# Side-chain substitutions in a minibinder against a head-tail adaptor protein

The site on this head-tail adaptor protein posed a mixed chemical problem. Glutamates, which are costly to strip of water, lay beside aromatic tyrosines and an alanine-rich stretch, and a helical binder of 63 residues had to accommodate all three.

Target sequence: MNKSSITTMNQLNNPARFNKLVHYEELKEYQNDDGHWIEGWKKSDLGTTYAQIRNIRGNEFIMAGAAQAKISARINTRYRKDVEEKYYELGEKLRLNYKGRIFEIEYLNNLEEKNIEHEFIVNEVR

Starting binder sequence: SPKRRRLARELFAMMVETIRKMIRALEEGKGVESEAFQELFRRFMRLLFRFQYNQKKLAEEAQ

A model of the two together, with the target as the first chain:
């Protein structure tokens, strides 16, 4: 058995790979200091999750098809039903934040439809 | 639920508007490979997936 193949398999399935703390944000209406109603990004009641962040390079960019567009990373997390439901409810009004880096969600994938792991296909803004 | 039905109607309306924008882009001479058209197509696909998910949830509520 090839040790390189075993190491790669273990890295792909290793739950410790979810080692970056991200939080969810929602676009909400609120009153500013002048009493006017405006829209702004606020922390979501979904809270935080541990994630794996993988920058998209080369070949993944090509596979996106619309990647001439702006797909910059894959963010993988444990499956959470509440996150899934909120994403399909809010769409573009839900985003991920890692240490101030903002990621817009292009697509949410329930890997193999197994309810075990989510993969966010994201574009980093700024 | 009434809120989920409202969301489904809103998603459908946004899908129709996005299709109209795609048609306008083609009428303006922008091809399907243009960034403007491709961005609209991706938006339409995201709306479609959200609509389908919410329709599935509405069907589950009826049971």
């Amino acid at each position: 058995m090839n040790k390189s193949s075993i190491t790669t398999m273990n890295q792909l399935n290793n739950p410790a790979r979810f080692n970056k703390l991200v939080h969810y944000e929602e676009l909400k209406e609120y009153q500013n200091d002048d009493g006017h109603w405006i829209e702004g990004w606020k922390k979501s009641d979904l809270g935080t999750t541990y994630a794996q962040i993988r920058n998209i390079r080369g070949n993944e960019f090509i596979m996106a098809g619309a990647a001439q567009a702006k797909i910059s990373a894959r963010i993988n997390t444990r499956y959470r039903k509440d996150v899934e439901e909120k994403y399909y409810e809010l769409g573009e009004k839900l985003r991920l934040n890692y240490k101030g880096r903002i990621f817009e969600i292009e697509y949410l994938n329930n890997l193999e439809e197994k309810n075990i792991e989510h993969e966010f296909i994201v574009n980093e803004v700024r | 639920s009434p809120k989920r039905r409202r969301l489904a109607r809103e998603l459908f309306a946004m899908m129709v508007e996005t299709i109209r924008k795609m048609i306008r882009a083609l009428e303006e001479g922008k091809g399907v490979e243009s960034e403007a058209f491709q961005e609209l197509f991706r938006r339409f696909m995201r709306l479609l997936f959200r609509f389908q998910y919410n329709q599935k949830k509405l069907a589950e509520e009826a049971q």

All structures, and all effects on binding, were computed rather than measured. Each design was made from and compared with the reference, meaning the best design so far, initially the starting binder. Residues cited with numbers of 64 or above belong to the target, and the rest to the binder.

## 1. R46->G/R50->Q

On binder helix 2, R46 formed salt bridges with target E92 and E106, while R50 hydrogen-bonded to the backbone of Y88 and E89. Replacing both was predicted to impair binding severely. No reliable pose emerged, plausibly because two positive charges were lost and glycine tends to destabilize helices.

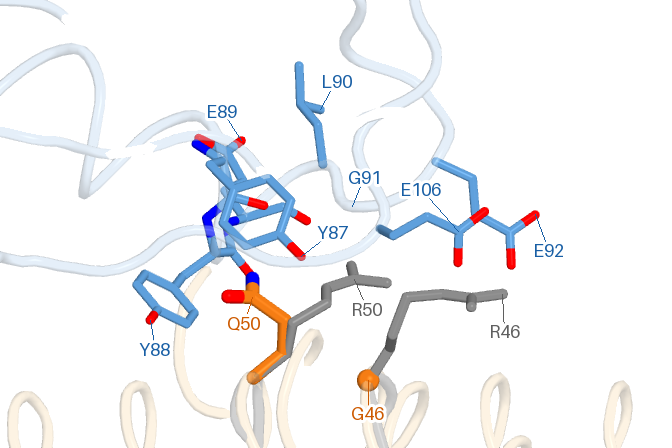
R46->G/R50->Q is overlaid on the reference pose near target Y88, E89, E92 and E106, with old side chains gray, new ones orange and target residues blue. Only one of the repeated predictions is pictured each time, with dashes for its possible hydrogen bonds; the discussion ignores those that don't recur across predictions.

## 2. L7->F/Y53->M

L7, on helix 1, rested against target E89, and Y53, on helix 2, against E84, E85 and Y88. Predicted affinity fell sharply. The binder adopted a different pose, with F7 against Y87 and Y88 and M53 against A64 and Y107, suggesting that the new pair could not sustain the original arrangement.

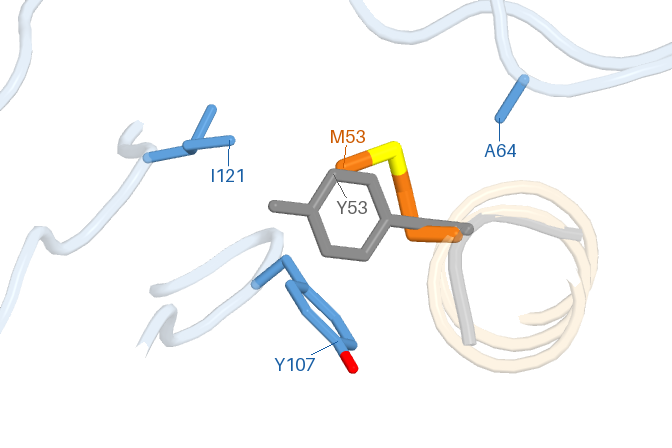
Y53->M is shown near target A64 and Y107, with the old binder overlaid on the new pose.

## 3. R42->Y

R42, on helix 2, lay against target A69. Tyrosine here was predicted to diminish binding. Its ring met A64 instead, and R46 gained a hydrogen bond to the E106 backbone. The rigid ring may have fitted poorly beside A69, although the contacts did not clearly explain the decline.

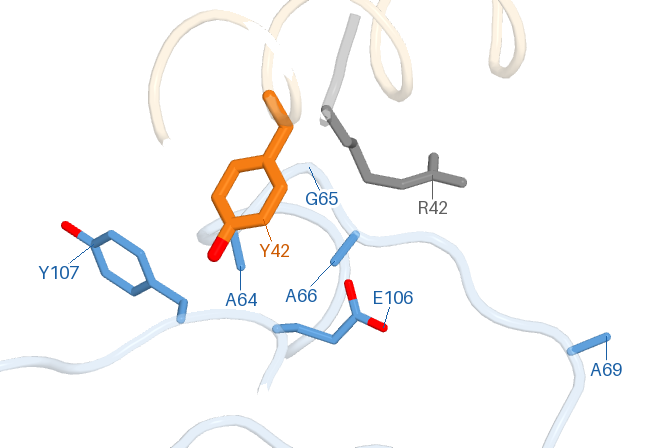
R42->Y is shown with target A64, A69 and E106.

## 4. R50->F/K57->H

Besides its hydrogen bonds, R50 packed against target Y88 and G91, while K57, farther along helix 2, sat near the like-charged K81. The substitutions were predicted to be strongly deleterious, and the binder could not be placed with confidence. Any relief of repulsion was probably outweighed by the loss of arginine's hydrogen bonds.

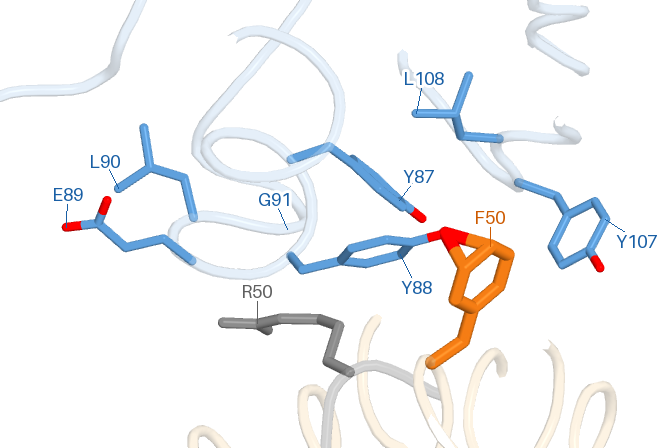
R50->F is shown beside target Y88, E89 and G91.

## 5. Y53->N

The ring of Y53 covered target E84, E85 and Y88. With asparagine in its place, predicted affinity fell steeply and no dependable pose remained. A short polar side chain presumably could not supply the same broad packing surface.

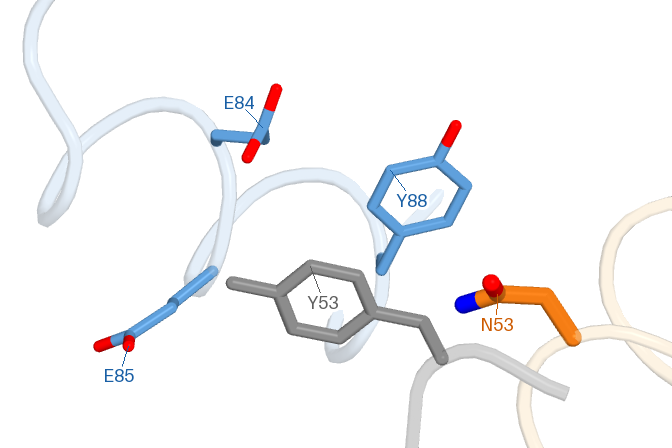
Y53->N is shown with target E84, E85 and Y88.

## 6. R46->N/R50->V

R46 paired with target E92 and E106, and R50 reached the backbone of Y88 and E89. This design was predicted to diminish binding greatly. Its placement was uncertain, but both replacements were short and uncharged, and so probably unable to reproduce those interactions.

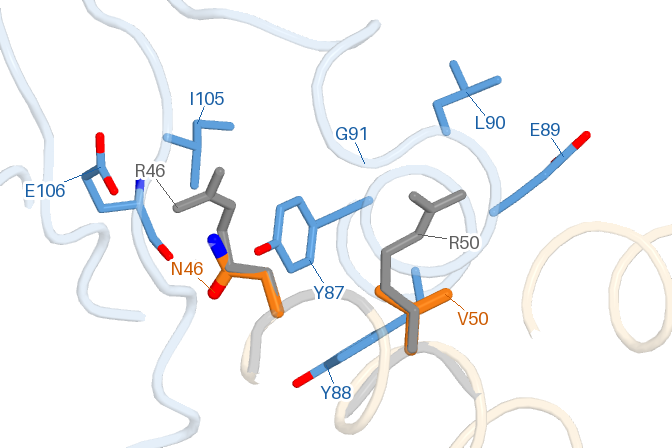
R46->N/R50->V is overlaid on the reference pose near target Y88, E89 and E106.

## 7. L7->R

L7 touched target E89, an acidic residue. Arginine at this position was predicted to be very harmful. The pose shifted, and R7 hydrogen-bonded to Y87 and packed against Y87 and Y88. R50 took over the E92 salt bridge from R46 and lost its bond to the Y88 backbone. The added charge apparently disturbed an existing network instead of pairing with E89.

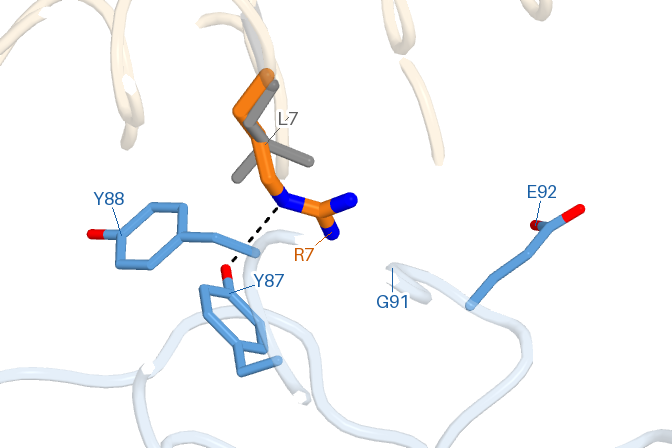
L7->R is shown near target Y87 and Y88, with the old binder overlaid on the new pose.

## 8. R50->F

R50, hydrogen-bonded to the target backbone at Y88 and E89, was replaced alone. Predicted affinity dropped markedly, and no trustworthy pose was found. Phenylalanine offers bulk but no side-chain donor or charge, which suggested that packing was insufficient here. This substitution alone could have accounted for the outcome of design 4.

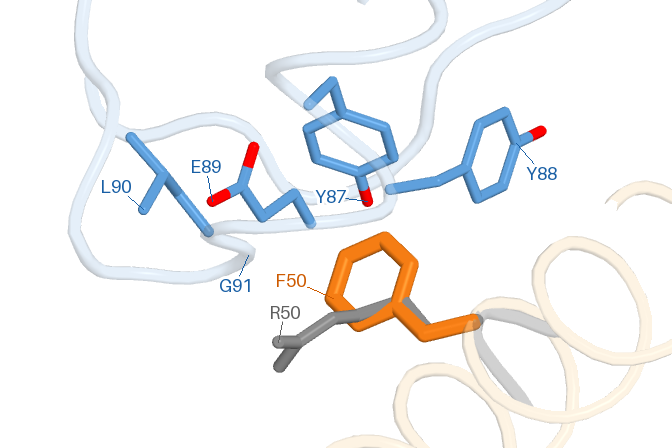
R50->F is overlaid on the reference pose beside target Y88, E89 and G91.

## 9. R42->N/R43->H

R42 contacted target A69, and its helix 2 neighbor R43 formed a salt bridge with E92. Together the substitutions were predicted to improve binding, and this design became the reference. N42 kept the A69 contact and hydrogen-bonded to Y107 and the Q68 backbone, while H43 hydrogen-bonded to E92. Elsewhere, F41 gained packing against A66, and R46 against Y107. A compact amide that both donates and accepts hydrogen bonds may have allowed a closer fit, although neither substitution was tested alone.

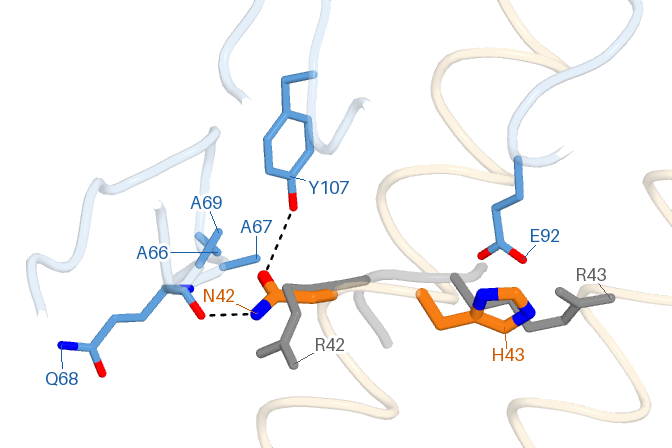
R42->N/R43->H is shown with target Q68, A69, E92 and Y107.

## 10. M45->D/R50->V

M45, on helix 2, lay against target A67, and R50 still engaged the backbone of Y88 and E89. The pair was predicted to impair binding heavily, leaving the pose unresolved. Losing R50 may have sufficed, though a carboxylate would also be expected to suit the alanine surface poorly.

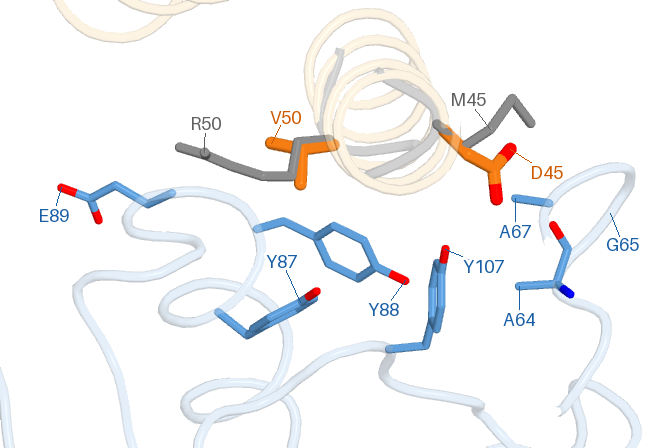
M45->D/R50->V is overlaid on the reference pose near target A67, Y88 and E89.

## 11. E35->D/F49->W

On helix 2, E35 had no persistent target contact, whereas F49 packed against Y107. A large fall in predicted affinity followed. D35 likewise made no lasting contact, and W49 touched A64 and Y107, but N42 lost its A69 packing and Y107 hydrogen bond, and R46 its E92 salt bridge. The larger ring may have pried these neighbors away, although its effect was not isolated.

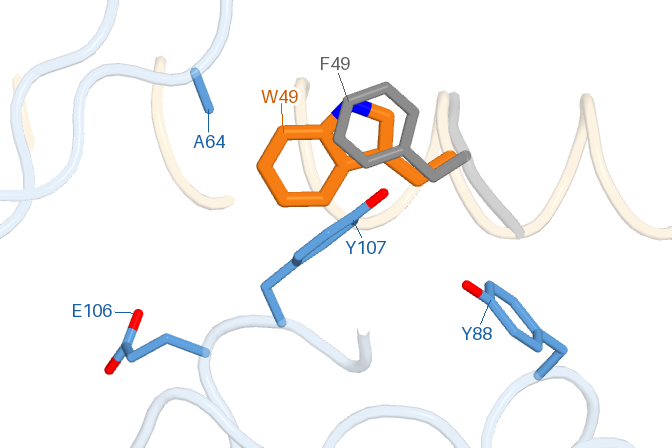
F49->W is shown with target A64, Y88 and Y107.

## 12. M45->E/Y53->L

M45 touched target A67, while Y53 hydrogen-bonded to E84 and lay across E84, E85 and Y88. These substitutions were predicted to be highly deleterious. No reliable complex was obtained. Adding negative charge near an acidic site and removing the phenol ring could each have contributed.

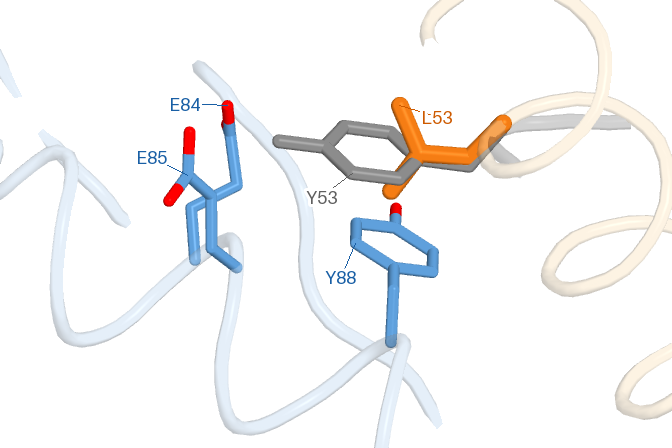
Y53->L is overlaid on the reference pose beside target E84, E85 and Y88.

## 13. N42->R/F49->I

N42 hydrogen-bonded to the target's Q68 backbone and to Y107, against which F49 also rested. Restoring arginine while introducing isoleucine was predicted to diminish binding substantially. R42 kept the Q68 bond but not the one to Y107, I49 only grazed Y88, and R46 no longer packed against Y107. This collective withdrawal from Y107 was the likely cause.

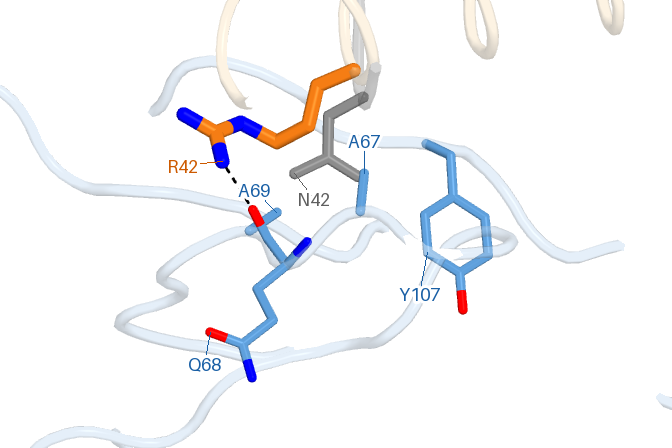
N42->R is shown with target Q68, A69 and Y107.

## 14. F41->L

F41, on helix 2, covered target A66 and A67. Leucine was predicted to boost binding, and the design was carried forward as the reference. L41 touched the same alanines, and N42 gained a backbone hydrogen bond to Y107. The smaller hydrophobic side chain perhaps let the helix settle closer.

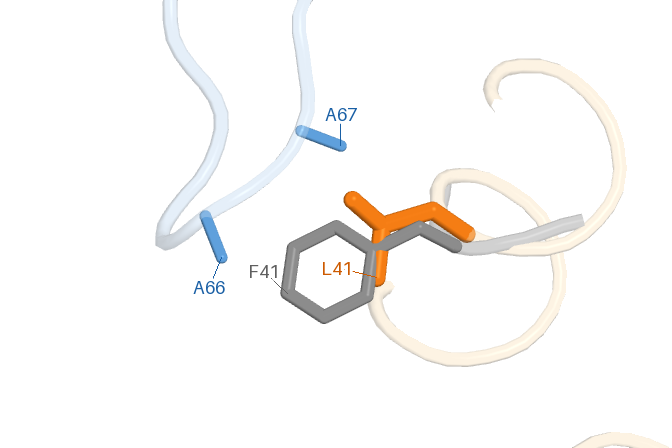
F41->L is shown against target A66 and A67.

## 15. R50->F/Y53->F

R50 donated hydrogen bonds to the target backbone at Y88 and E89, and Y53 bonded to E84. Two phenylalanines were predicted to be very harmful, and the binding geometry became uncertain. Because R50->F alone had behaved similarly, the value of the Y53 hydroxyl remained unknown.

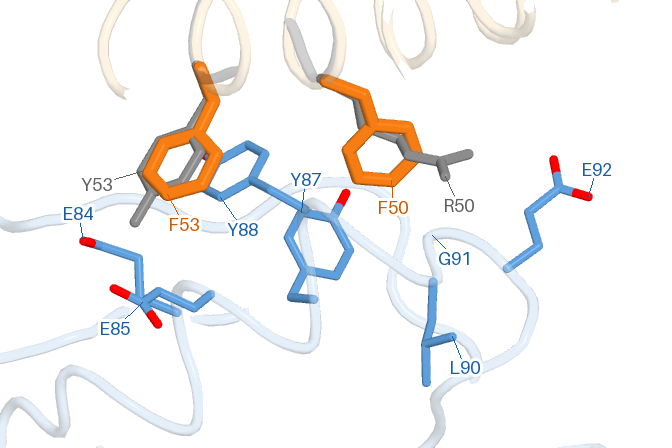
R50->F/Y53->F is overlaid on the reference pose near target E84, E85, Y88 and G91.

## 16. R46->K/R50->Q

R46 bridged target E92 and E106 and leaned on Y107, while R50 held the backbone of Y88 and E89. Predicted affinity fell sharply, with no convincing pose. Lysine retained a charge and glutamine a donor group, so arginine's reach and multiple donors probably mattered at one or both positions.

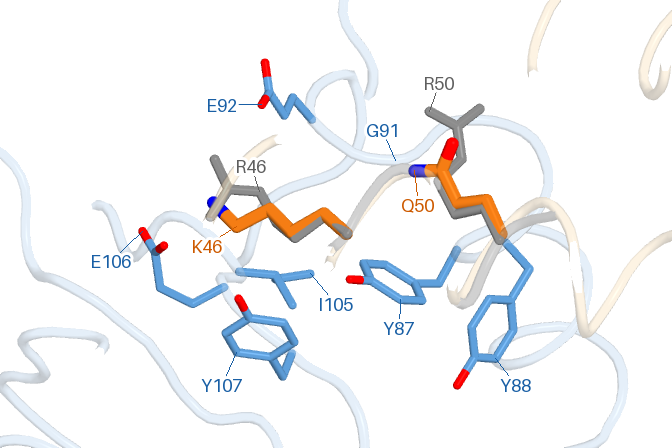
R46->K/R50->Q is overlaid on the reference pose near target Y88, E92, E106 and Y107.

## 17. L41->F/F49->I

L41 contacted target A66 and A67, and F49 lay against A64 and Y107. The combination was predicted to impair binding greatly. F41 still met both alanines, but I49 reached only Y107. Binder Q38 lost its hydrogen bond to the Q68 backbone and N42 its packing against A67 and A69, which a new salt bridge from R4 to E85 apparently could not offset. Both the reversal at 41 and the lost ring at 49 may have loosened the fit.

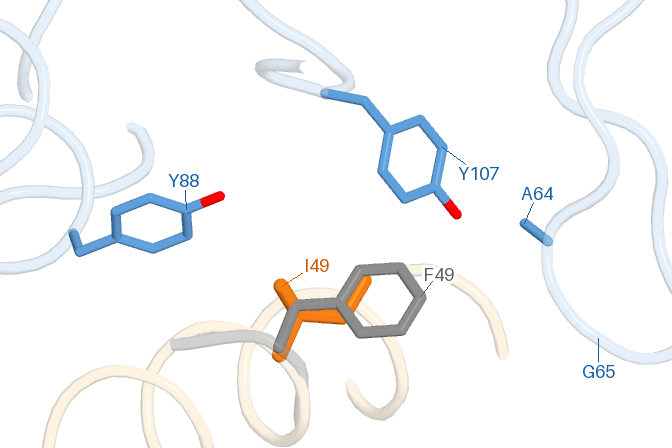
F49->I is shown with target A64, Y88 and Y107.

## 18. N42->M

N42 nestled against target A67 and A69 and hydrogen-bonded to Y107 and the Q68 backbone. Methionine was predicted to be strongly deleterious. It touched A64, A67, Q68 and A69 but made none of those hydrogen bonds, and both R46 and F49 lost their packing against Y107. Broader nonpolar contact seemed a poor replacement for the amide's directional bonds.

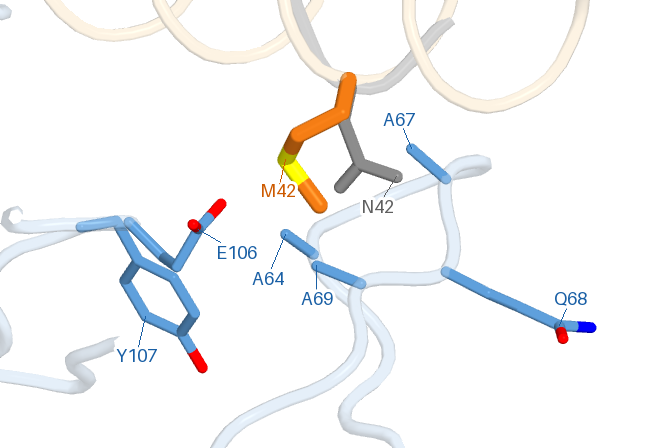
N42->M is shown with target A64, A67, Q68, A69 and Y107.

## The final design and what the predictions favored

Design 14, carrying F41->L/R42->N/R43->H, was the best overall and was predicted to bind far better than the starting binder.

Final sequence: SPKRRRLARELFAMMVETIRKMIRALEEGKGVESEAFQELLNHFMRLLFRFQYNQKKLAEEAQ

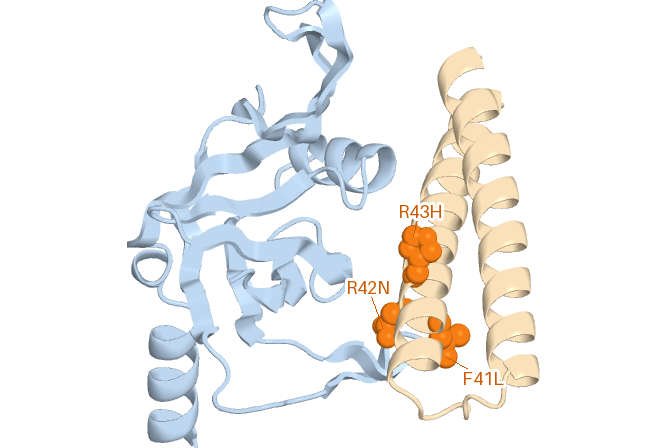
The final complex is shown with the target pale blue, the binder pale orange and the side chains that differ from the start as orange spheres.

The predictions favored an interface carried by binder helix 2. At the target's alanine-rich stretch, they preferred leucine over phenylalanine at 41, and at 42 an asparagine linking the Q68 backbone to Y107. Histidine at 43, bonded to E92, accompanied that gain. Farther along, they favored arginine at 50 for the backbone of Y88 and E89, and tyrosine at 53 across E84, E85 and Y88. They also supported keeping arginine at 46 for E92 and E106, phenylalanine at 49 for Y107 and a nonpolar methionine at 45, although these three were changed only alongside other positions.

The predictions argued against replacing R50, shrinking Y53, placing bulky side chains at 42 or introducing arginine at 7. Less directly, they disfavored acids at 45 and tryptophan or isoleucine at 49. New contacts tended not to help when they came at the expense of the existing ones around Y88, E92 and Y107.